User: The target is ferredoxin: MTNSPASATQNQALLDALNRCVAACEHCATACLGEEHVRHMTDCIRLDRDCADICALVARLIARGSEHAKHLIKECIEVCTKCANECAKHNHPHCQQCAAACRACAEACREYAG
The starting nanobody, numbered sequentially rather than by an antibody scheme, is: QWQLVESGGGLVQAGGSLRLSCTASGRLTEDNLMGWYRQTAGNEREWVAYINYKGGTDYADSVKGRFTISRDNAKNTVYLQMNSLKPEDTAVYYCAAVNMATGFYPNPSEIDSWGQGTPVTVSS

A model of the two together, with the target as the first chain:
């Protein structure tokens, strides 16, 4: 069942969303450090780093077929949602891109958990 | 899917200014970023500036303080005001659009739409 074309397609879409989220969050955290008002960005930076770490771990677990992927997916959904909500508050393209990537990632994770 | 048309390029002396324009055909949404890349011969396209639908901006370090990106949503047009131009700004400038949910703007291969480019030459 895990090797069906639909399951394999769903896993690839999830892996793509996770990896894009890692890249967007790492980019956003770094870009925030260069902003004039960086002290207003500390929550965003903190969540970006946590979200990137958790998404990368889940992607690795999915890729290796680990049974633990489904245990961590719920935490991944929560962190991606919090990161998206925080980044959406800031009108910088890097924050808005990160929010969009995190929302898409959380949606893909919900479909996997389902 | 979008057609992007640039204008405003040309020859200018160092220290001078140019204003580039990019008009998009078709509908842009809040999920889209528009911006500018530039390319010199033999190199990959390099990000210059982006602007989101609500007017938020990001700039590459090499152009911060010299370039200003802006947009007119009624005209579906994005502008790049380039001041204090230097010879190293010489490049072909490309307008770009990307969907934030499916693309990643630092990577040119993930850009959804490109203009045909407008050459800018800054002489010393």

Expert: All structures and binding effects discussed here are computed predictions, not laboratory measurements.

User: What happens to binding when the nanobody carries Asn52→Ser/Asp58→Glu/Met100→Ser/Ala101→Arg?

Expert: It probably improves greatly, making this mutant the incumbent. Arg101 lies against target Ala100 and Ala104 and forms a salt bridge with Glu107, despite nearby Arg103, which now pairs with binder Glu30 and Asp31. Ser52 shifts a hydrogen bond onto target Asn91's backbone, Glu58 keeps aspartate's contacts, and Ser100 loses target Gln96. The new charge pairs plausibly help, though no mutation is isolated.

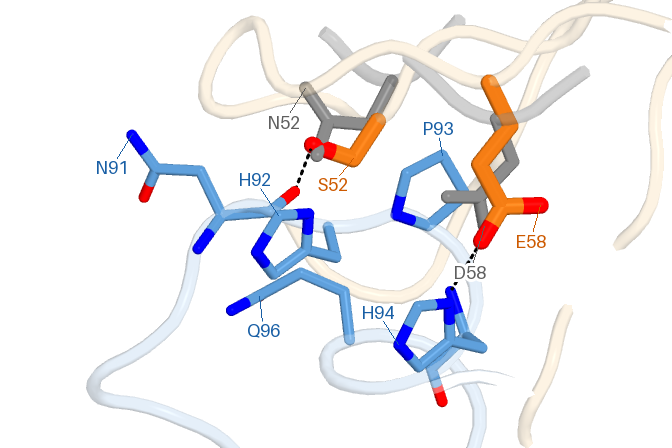
Asp58→Glu/Asn52→Ser, with old side chains gray, new ones orange, and target residues including Asn91, Pro93 and His94 blue. Here and below, any dashes link polar atoms that lie close in one sampled model; a bond that most other predictions lack is treated as absent in the text.

User: Describe how Ser52→Leu/Thr57→Val/Ser100→Asp/Tyr105→Leu binds compared with the incumbent.

Expert: It is predicted to bind far more weakly, with no reliable pose. Leucines cannot make the side-chain hydrogen bonds that Ser52 offers target Asn91 and Tyr105 offers target His27 and His94, but the cause is uncertain.

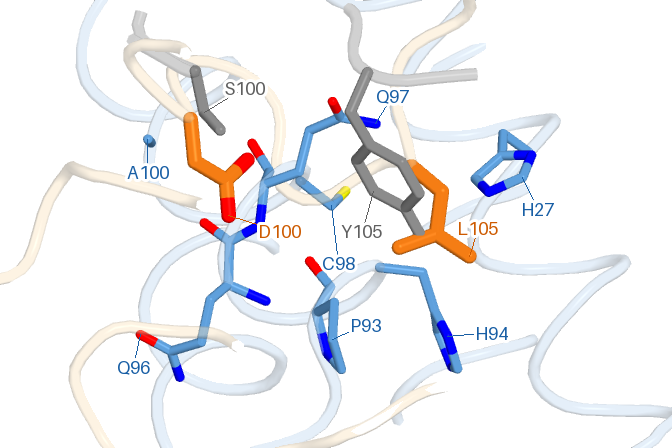
Tyr105→Leu/Ser100→Asp overlaid on the incumbent's pose, near target His27, His94 and Gln97.

User: Claim: Gly56→Tyr/Thr57→Arg/Phe104→Trp and the incumbent bind about equally. True or false?

Expert: False; predicted binding is much worse, and the mutant cannot be placed confidently. Phe104 nestles against target Ala23, Ala24, His27 and Gln97, where tryptophan may be too big. The other two enlargements could crowd target Pro93.

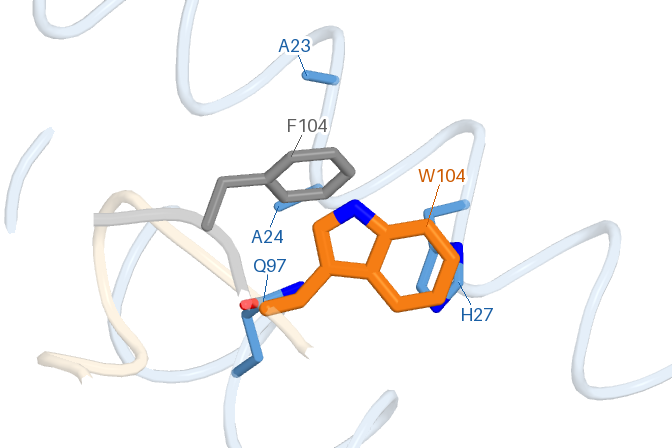
Phe104→Trp overlaid on the incumbent's pose, near target Ala23, Ala24 and His27.

User: True or false: Leu33→Phe/Ile51→Tyr/Thr102→Glu/Tyr105→His binds less tightly than the incumbent.

Expert: True, it is expected to bind far less tightly. Binder Leu33, Tyr105 and, marginally, Ile51 all meet target Pro93, so changing them together may spoil that fit. No dependable structure shows the new contacts.

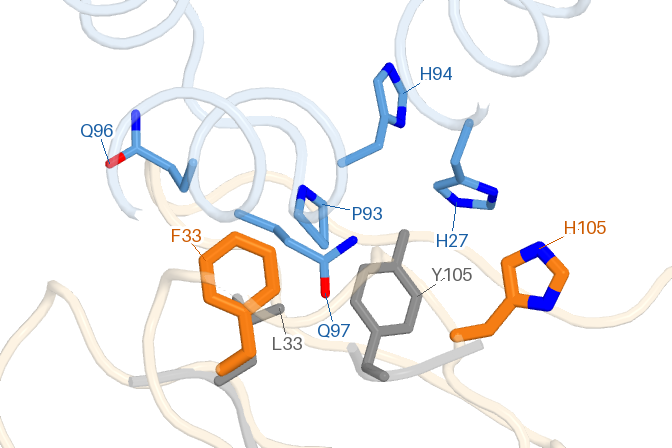
Tyr105→His/Leu33→Phe overlaid on the incumbent's pose, near target His27, Pro93 and Gln97.

User: Does Leu33→Tyr/Lys54→Tyr/Thr57→Val/Phe104→Leu retain less affinity than the incumbent?

Expert: Yes, far less is predicted, and its position is unresolved. Lys54 hydrogen-bonds to target Ala88's backbone and lies along Asn91 and Gln96, a path rigid tyrosine may not follow. Losing the binder's Phe104 ring or enlarging Leu33 could also hurt.

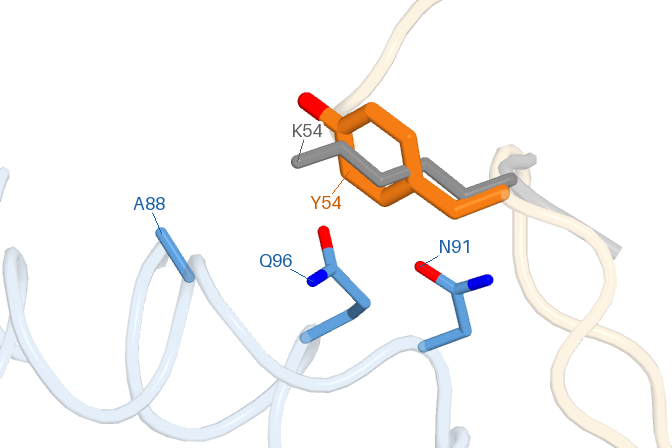
Lys54→Tyr overlaid on the incumbent's pose, near target Ala88, Asn91 and Gln96.

User: What happens to binding with Tyr50→Phe/Pro106→Gln?

Expert: It probably improves, and both mutations carry forward. Proline merely rests against target His27, whereas glutamine's amide hydrogen-bonds to both His27 and Gln97. Binder Phe104 also reaches target Arg20. These gains may outweigh Phe50's looser contact with target Pro93 and binder Glu58's loss of target His94.

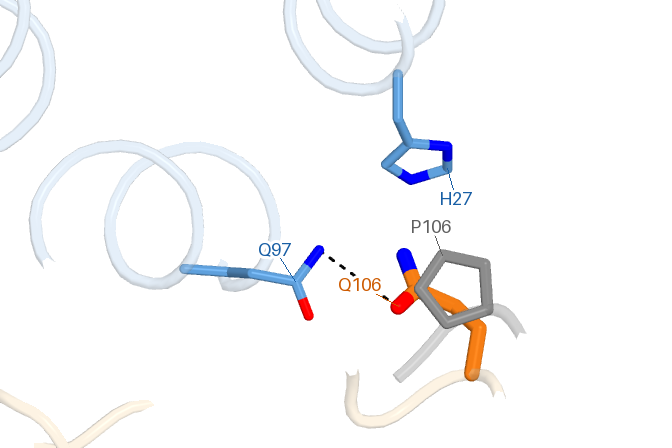
Pro106→Gln beside target His27 and Gln97.

User: Describe how Leu33→Ile/Gly103→Pro compares with the incumbent.

Expert: Modelled binding is much weaker, without a trustworthy pose. Leu33 contacts target Pro93 and Gln97, where isoleucine's earlier branch may fit poorly. Gly103 only grazes target Arg20 and Gln97, but proline could distort the CDR3 loop.

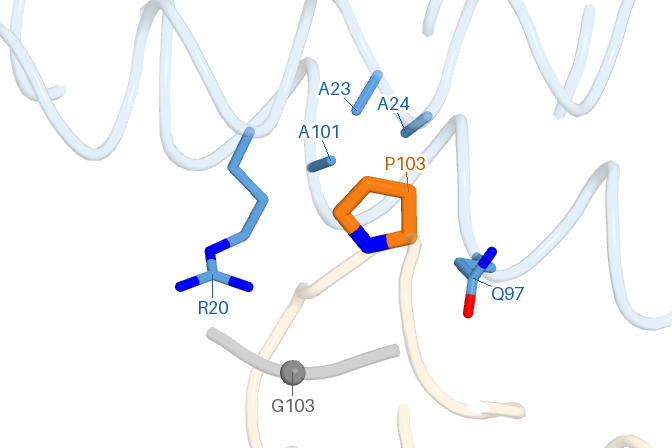
Gly103→Pro overlaid on the incumbent's pose, near target Arg20 and Gln97.

User: Claim: Ser52→Thr/Lys54→Ser/Arg101→Ala binds about as well as the incumbent. True or false?

Expert: False; computed binding is far worse. Ala101 still touches target Ala100 but loses Ala104 and the Glu107 salt bridge. Ser54 no longer reaches target Ala88 or Gln96, and Thr52 bonds to target Asn91 without engaging its backbone. Shortening two long, charged side chains is a likely cost.

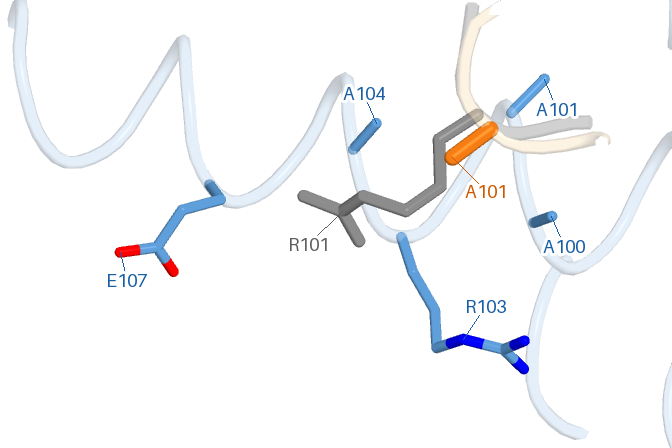
Arg101→Ala beside target Ala100, Ala104 and Glu107.

User: True or false: Glu30→Ser/Lys54→Ser/Thr102→Ser binds less tightly than the incumbent.

Expert: True, as predicted binding falls. Ser30 only brushes target Arg103, which glutamate leans on. Ser54 bonds to target Asn91 but gives up Ala88 and Gln96, while Ser102 preserves the backbone bond to target Arg20. Binder Gln106 also loses its hydrogen bonds, so some harm may be indirect.

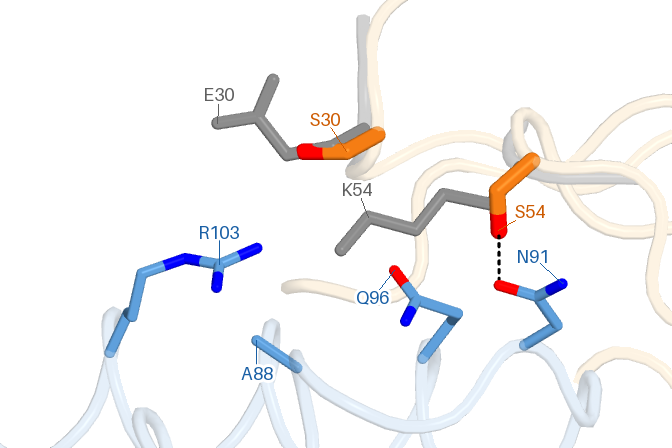
Lys54→Ser/Glu30→Ser beside target Ala88, Asn91, Gln96 and Arg103.

User: Does Phe50→Ala/Ser100→Phe/Glu110→Asp retain less affinity than the incumbent?

Expert: Yes, it is predicted to retain less. Phe100 adds contact with target Gln96 and Ala100, but binder Asp31 and Arg101 lose that alanine, suggesting the ring displaces them. Binder Glu58 regains bonds to target His94 while nearing negatively charged Glu35. Positions 50 and 110 make little contact either way.

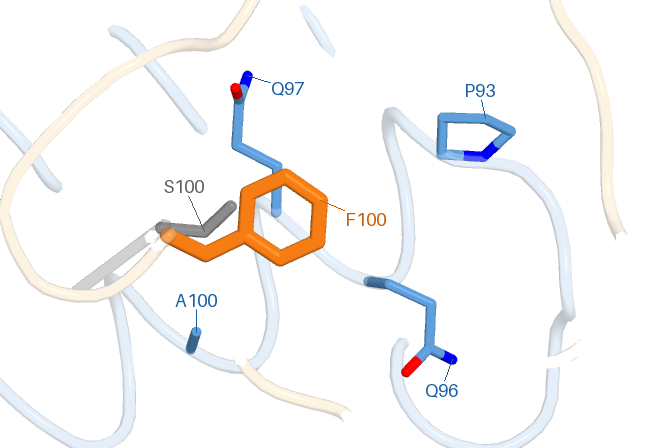
Ser100→Phe beside target Gln96, Gln97 and Ala100.

User: What happens to binding with Ser52→Val/Thr57→Ser/Arg101→Gly/Tyr105→His?

Expert: It probably deteriorates sharply, and no convincing complex emerges. Glycine cannot replace arginine's salt bridge to target Glu107, and valine lacks serine's hydroxyl for target Asn91. Either could contribute, as could the altered ring beside target Pro93.

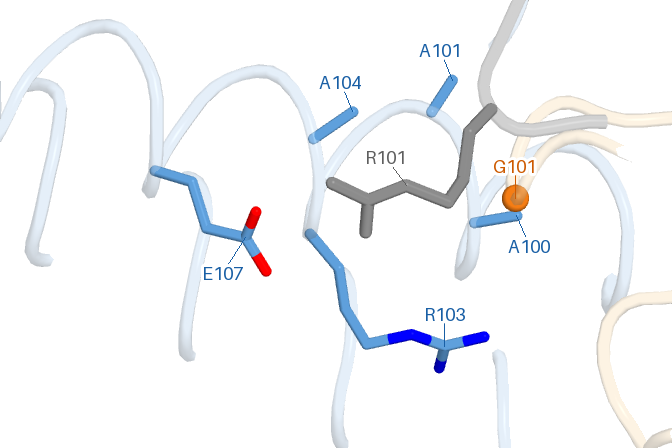
Arg101→Gly overlaid on the incumbent's pose, near target Ala100, Ala104 and Glu107.

User: Describe how Asp31→Asn/Ser52→Thr/Glu58→Asn compares with the incumbent.

Expert: It is expected to bind much more weakly. Neutral Asn31 stays against target Ala100 but forfeits the Arg103 salt bridge. Thr52 again misses target Asn91's backbone, and its extra methyl may dislodge binder Lys54, which loses its contacts. Asn58 still meets target Pro93.

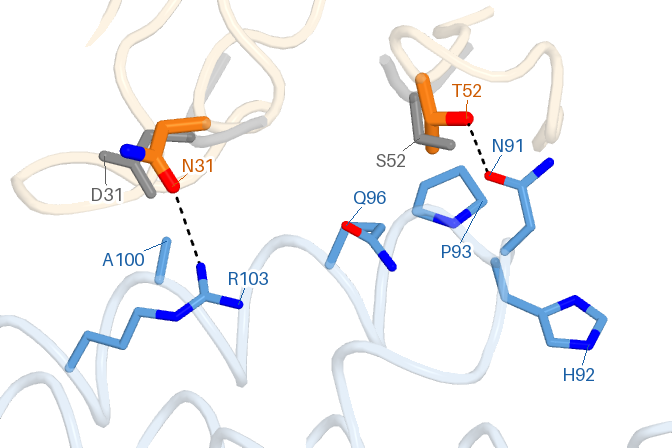
Ser52→Thr/Asp31→Asn beside target Asn91, Ala100 and Arg103.

User: Claim: Gly56→Leu/Tyr105→Gln and the incumbent bind about equally. True or false?

Expert: False; predicted binding is far worse, with the docking uncertain. Gly56 skims target Asn91, His92 and Pro93, perhaps leaving no room for leucine. Glutamine also replaces a ring lying against target Pro93 and Gln97, and the two effects cannot be separated.

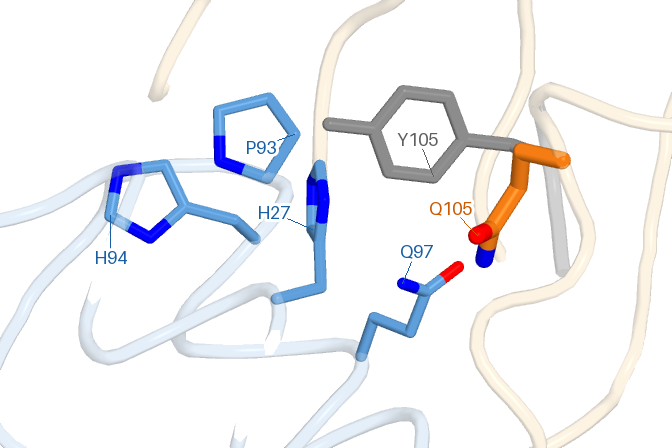
Tyr105→Gln overlaid on the incumbent's pose, near target Pro93 and Gln97.

User: True or false: Arg101→Leu/Tyr105→Phe binds less tightly than the incumbent.

Expert: True, far less tightly in the prediction, which gives no settled pose. Phenylalanine retains tyrosine's ring, whereas leucine cannot pair with target Glu107, so losing arginine seems the likelier cause.

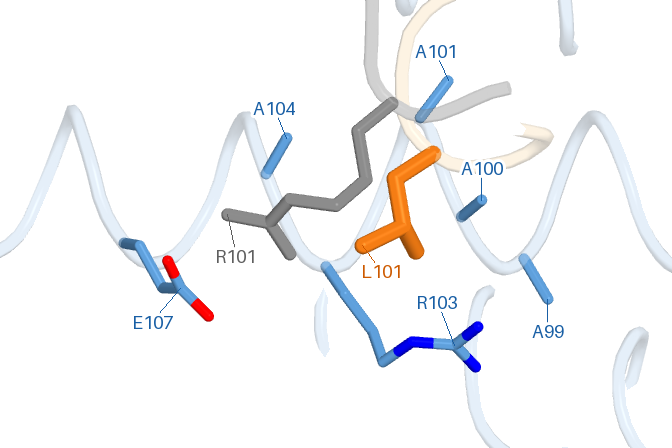
Arg101→Leu overlaid on the incumbent's pose, near target Ala104 and Glu107.

User: Does Thr102→Trp/Glu110→Ser retain less affinity than the incumbent?

Expert: Yes, its computed affinity is lower. Thr102's backbone hydrogen bond to target Arg20 disappears, perhaps because bulky tryptophan shifts the loop. Neither residue at binder position 110 engages the target steadily.

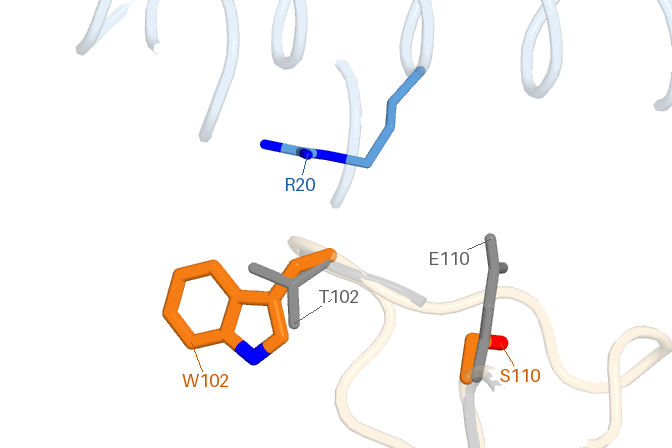
Thr102→Trp/Glu110→Ser with target Arg20.

User: What happens to binding with Phe50→Tyr/Gly103→Ser/Tyr105→Ala?

Expert: It probably improves, and this mutant becomes the incumbent. Ala105 gives up the ring's packing yet keeps the backbone bond to target Gln97, so tyrosine is dispensable here. Restored Tyr50 presses against target Pro93, and Ser103 remains peripheral. Binder Glu58 recovers target His94 despite nearby Glu35, while binder Phe104 loses target Arg20. The regained contacts may explain the improvement, but no single mutation can be credited.

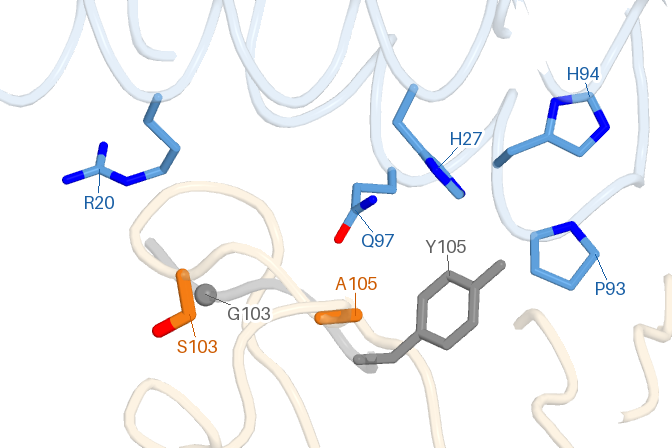
Tyr105→Ala/Gly103→Ser beside target Arg20, Pro93 and Gln97.

User: Which design is best overall?

Expert: This last mutant, predicted to bind far better than the start. It carries Asn52→Ser/Asp58→Glu/Met100→Ser/Ala101→Arg/Gly103→Ser/Tyr105→Ala/Pro106→Gln.
Its sequence is: QWQLVESGGGLVQAGGSLRLSCTASGRLTEDNLMGWYRQTAGNEREWVAYISYKGGTEYADSVKGRFTISRDNAKNTVYLQMNSLKPEDTAVYYCAAVNSRTSFAQNPSEIDSWGQGTPVTVSS

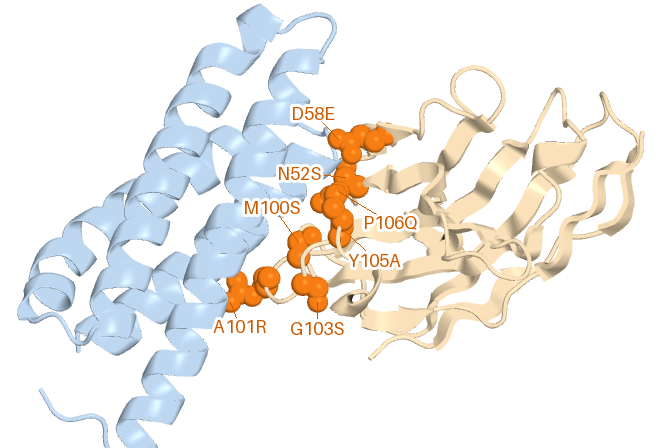
The final complex, with ferredoxin pale blue, the nanobody pale orange, and side chains differing from the start as orange spheres.

User: What does this target want from a binder?

Expert: Because mutations come in groups, individual preferences are inferences. On the target's helices, the predictions favor complementary charges: binder Arg101 for target Glu107, and binder Asp31 for target Arg103. They also favor binder Phe104's ring against target Ala23, Ala24 and His27, and binder Gln106's amide bonding to target His27 and Gln97.

Around target Asn91 to His94, they favor packing from binder Leu33 and Tyr50, plus a small Ser52 and long Lys54 and Glu58 that hydrogen-bond to the target's backbone. Small side chains suffice at binder positions 100, 102 and 105, the last two bonding through their own backbones.

The predictions disfavor combinations that remove the binder's charges at 31, 54 or 101, add bulk at 52, 56, 100 or 102, replace Leu33 or Phe104, or put proline at 103.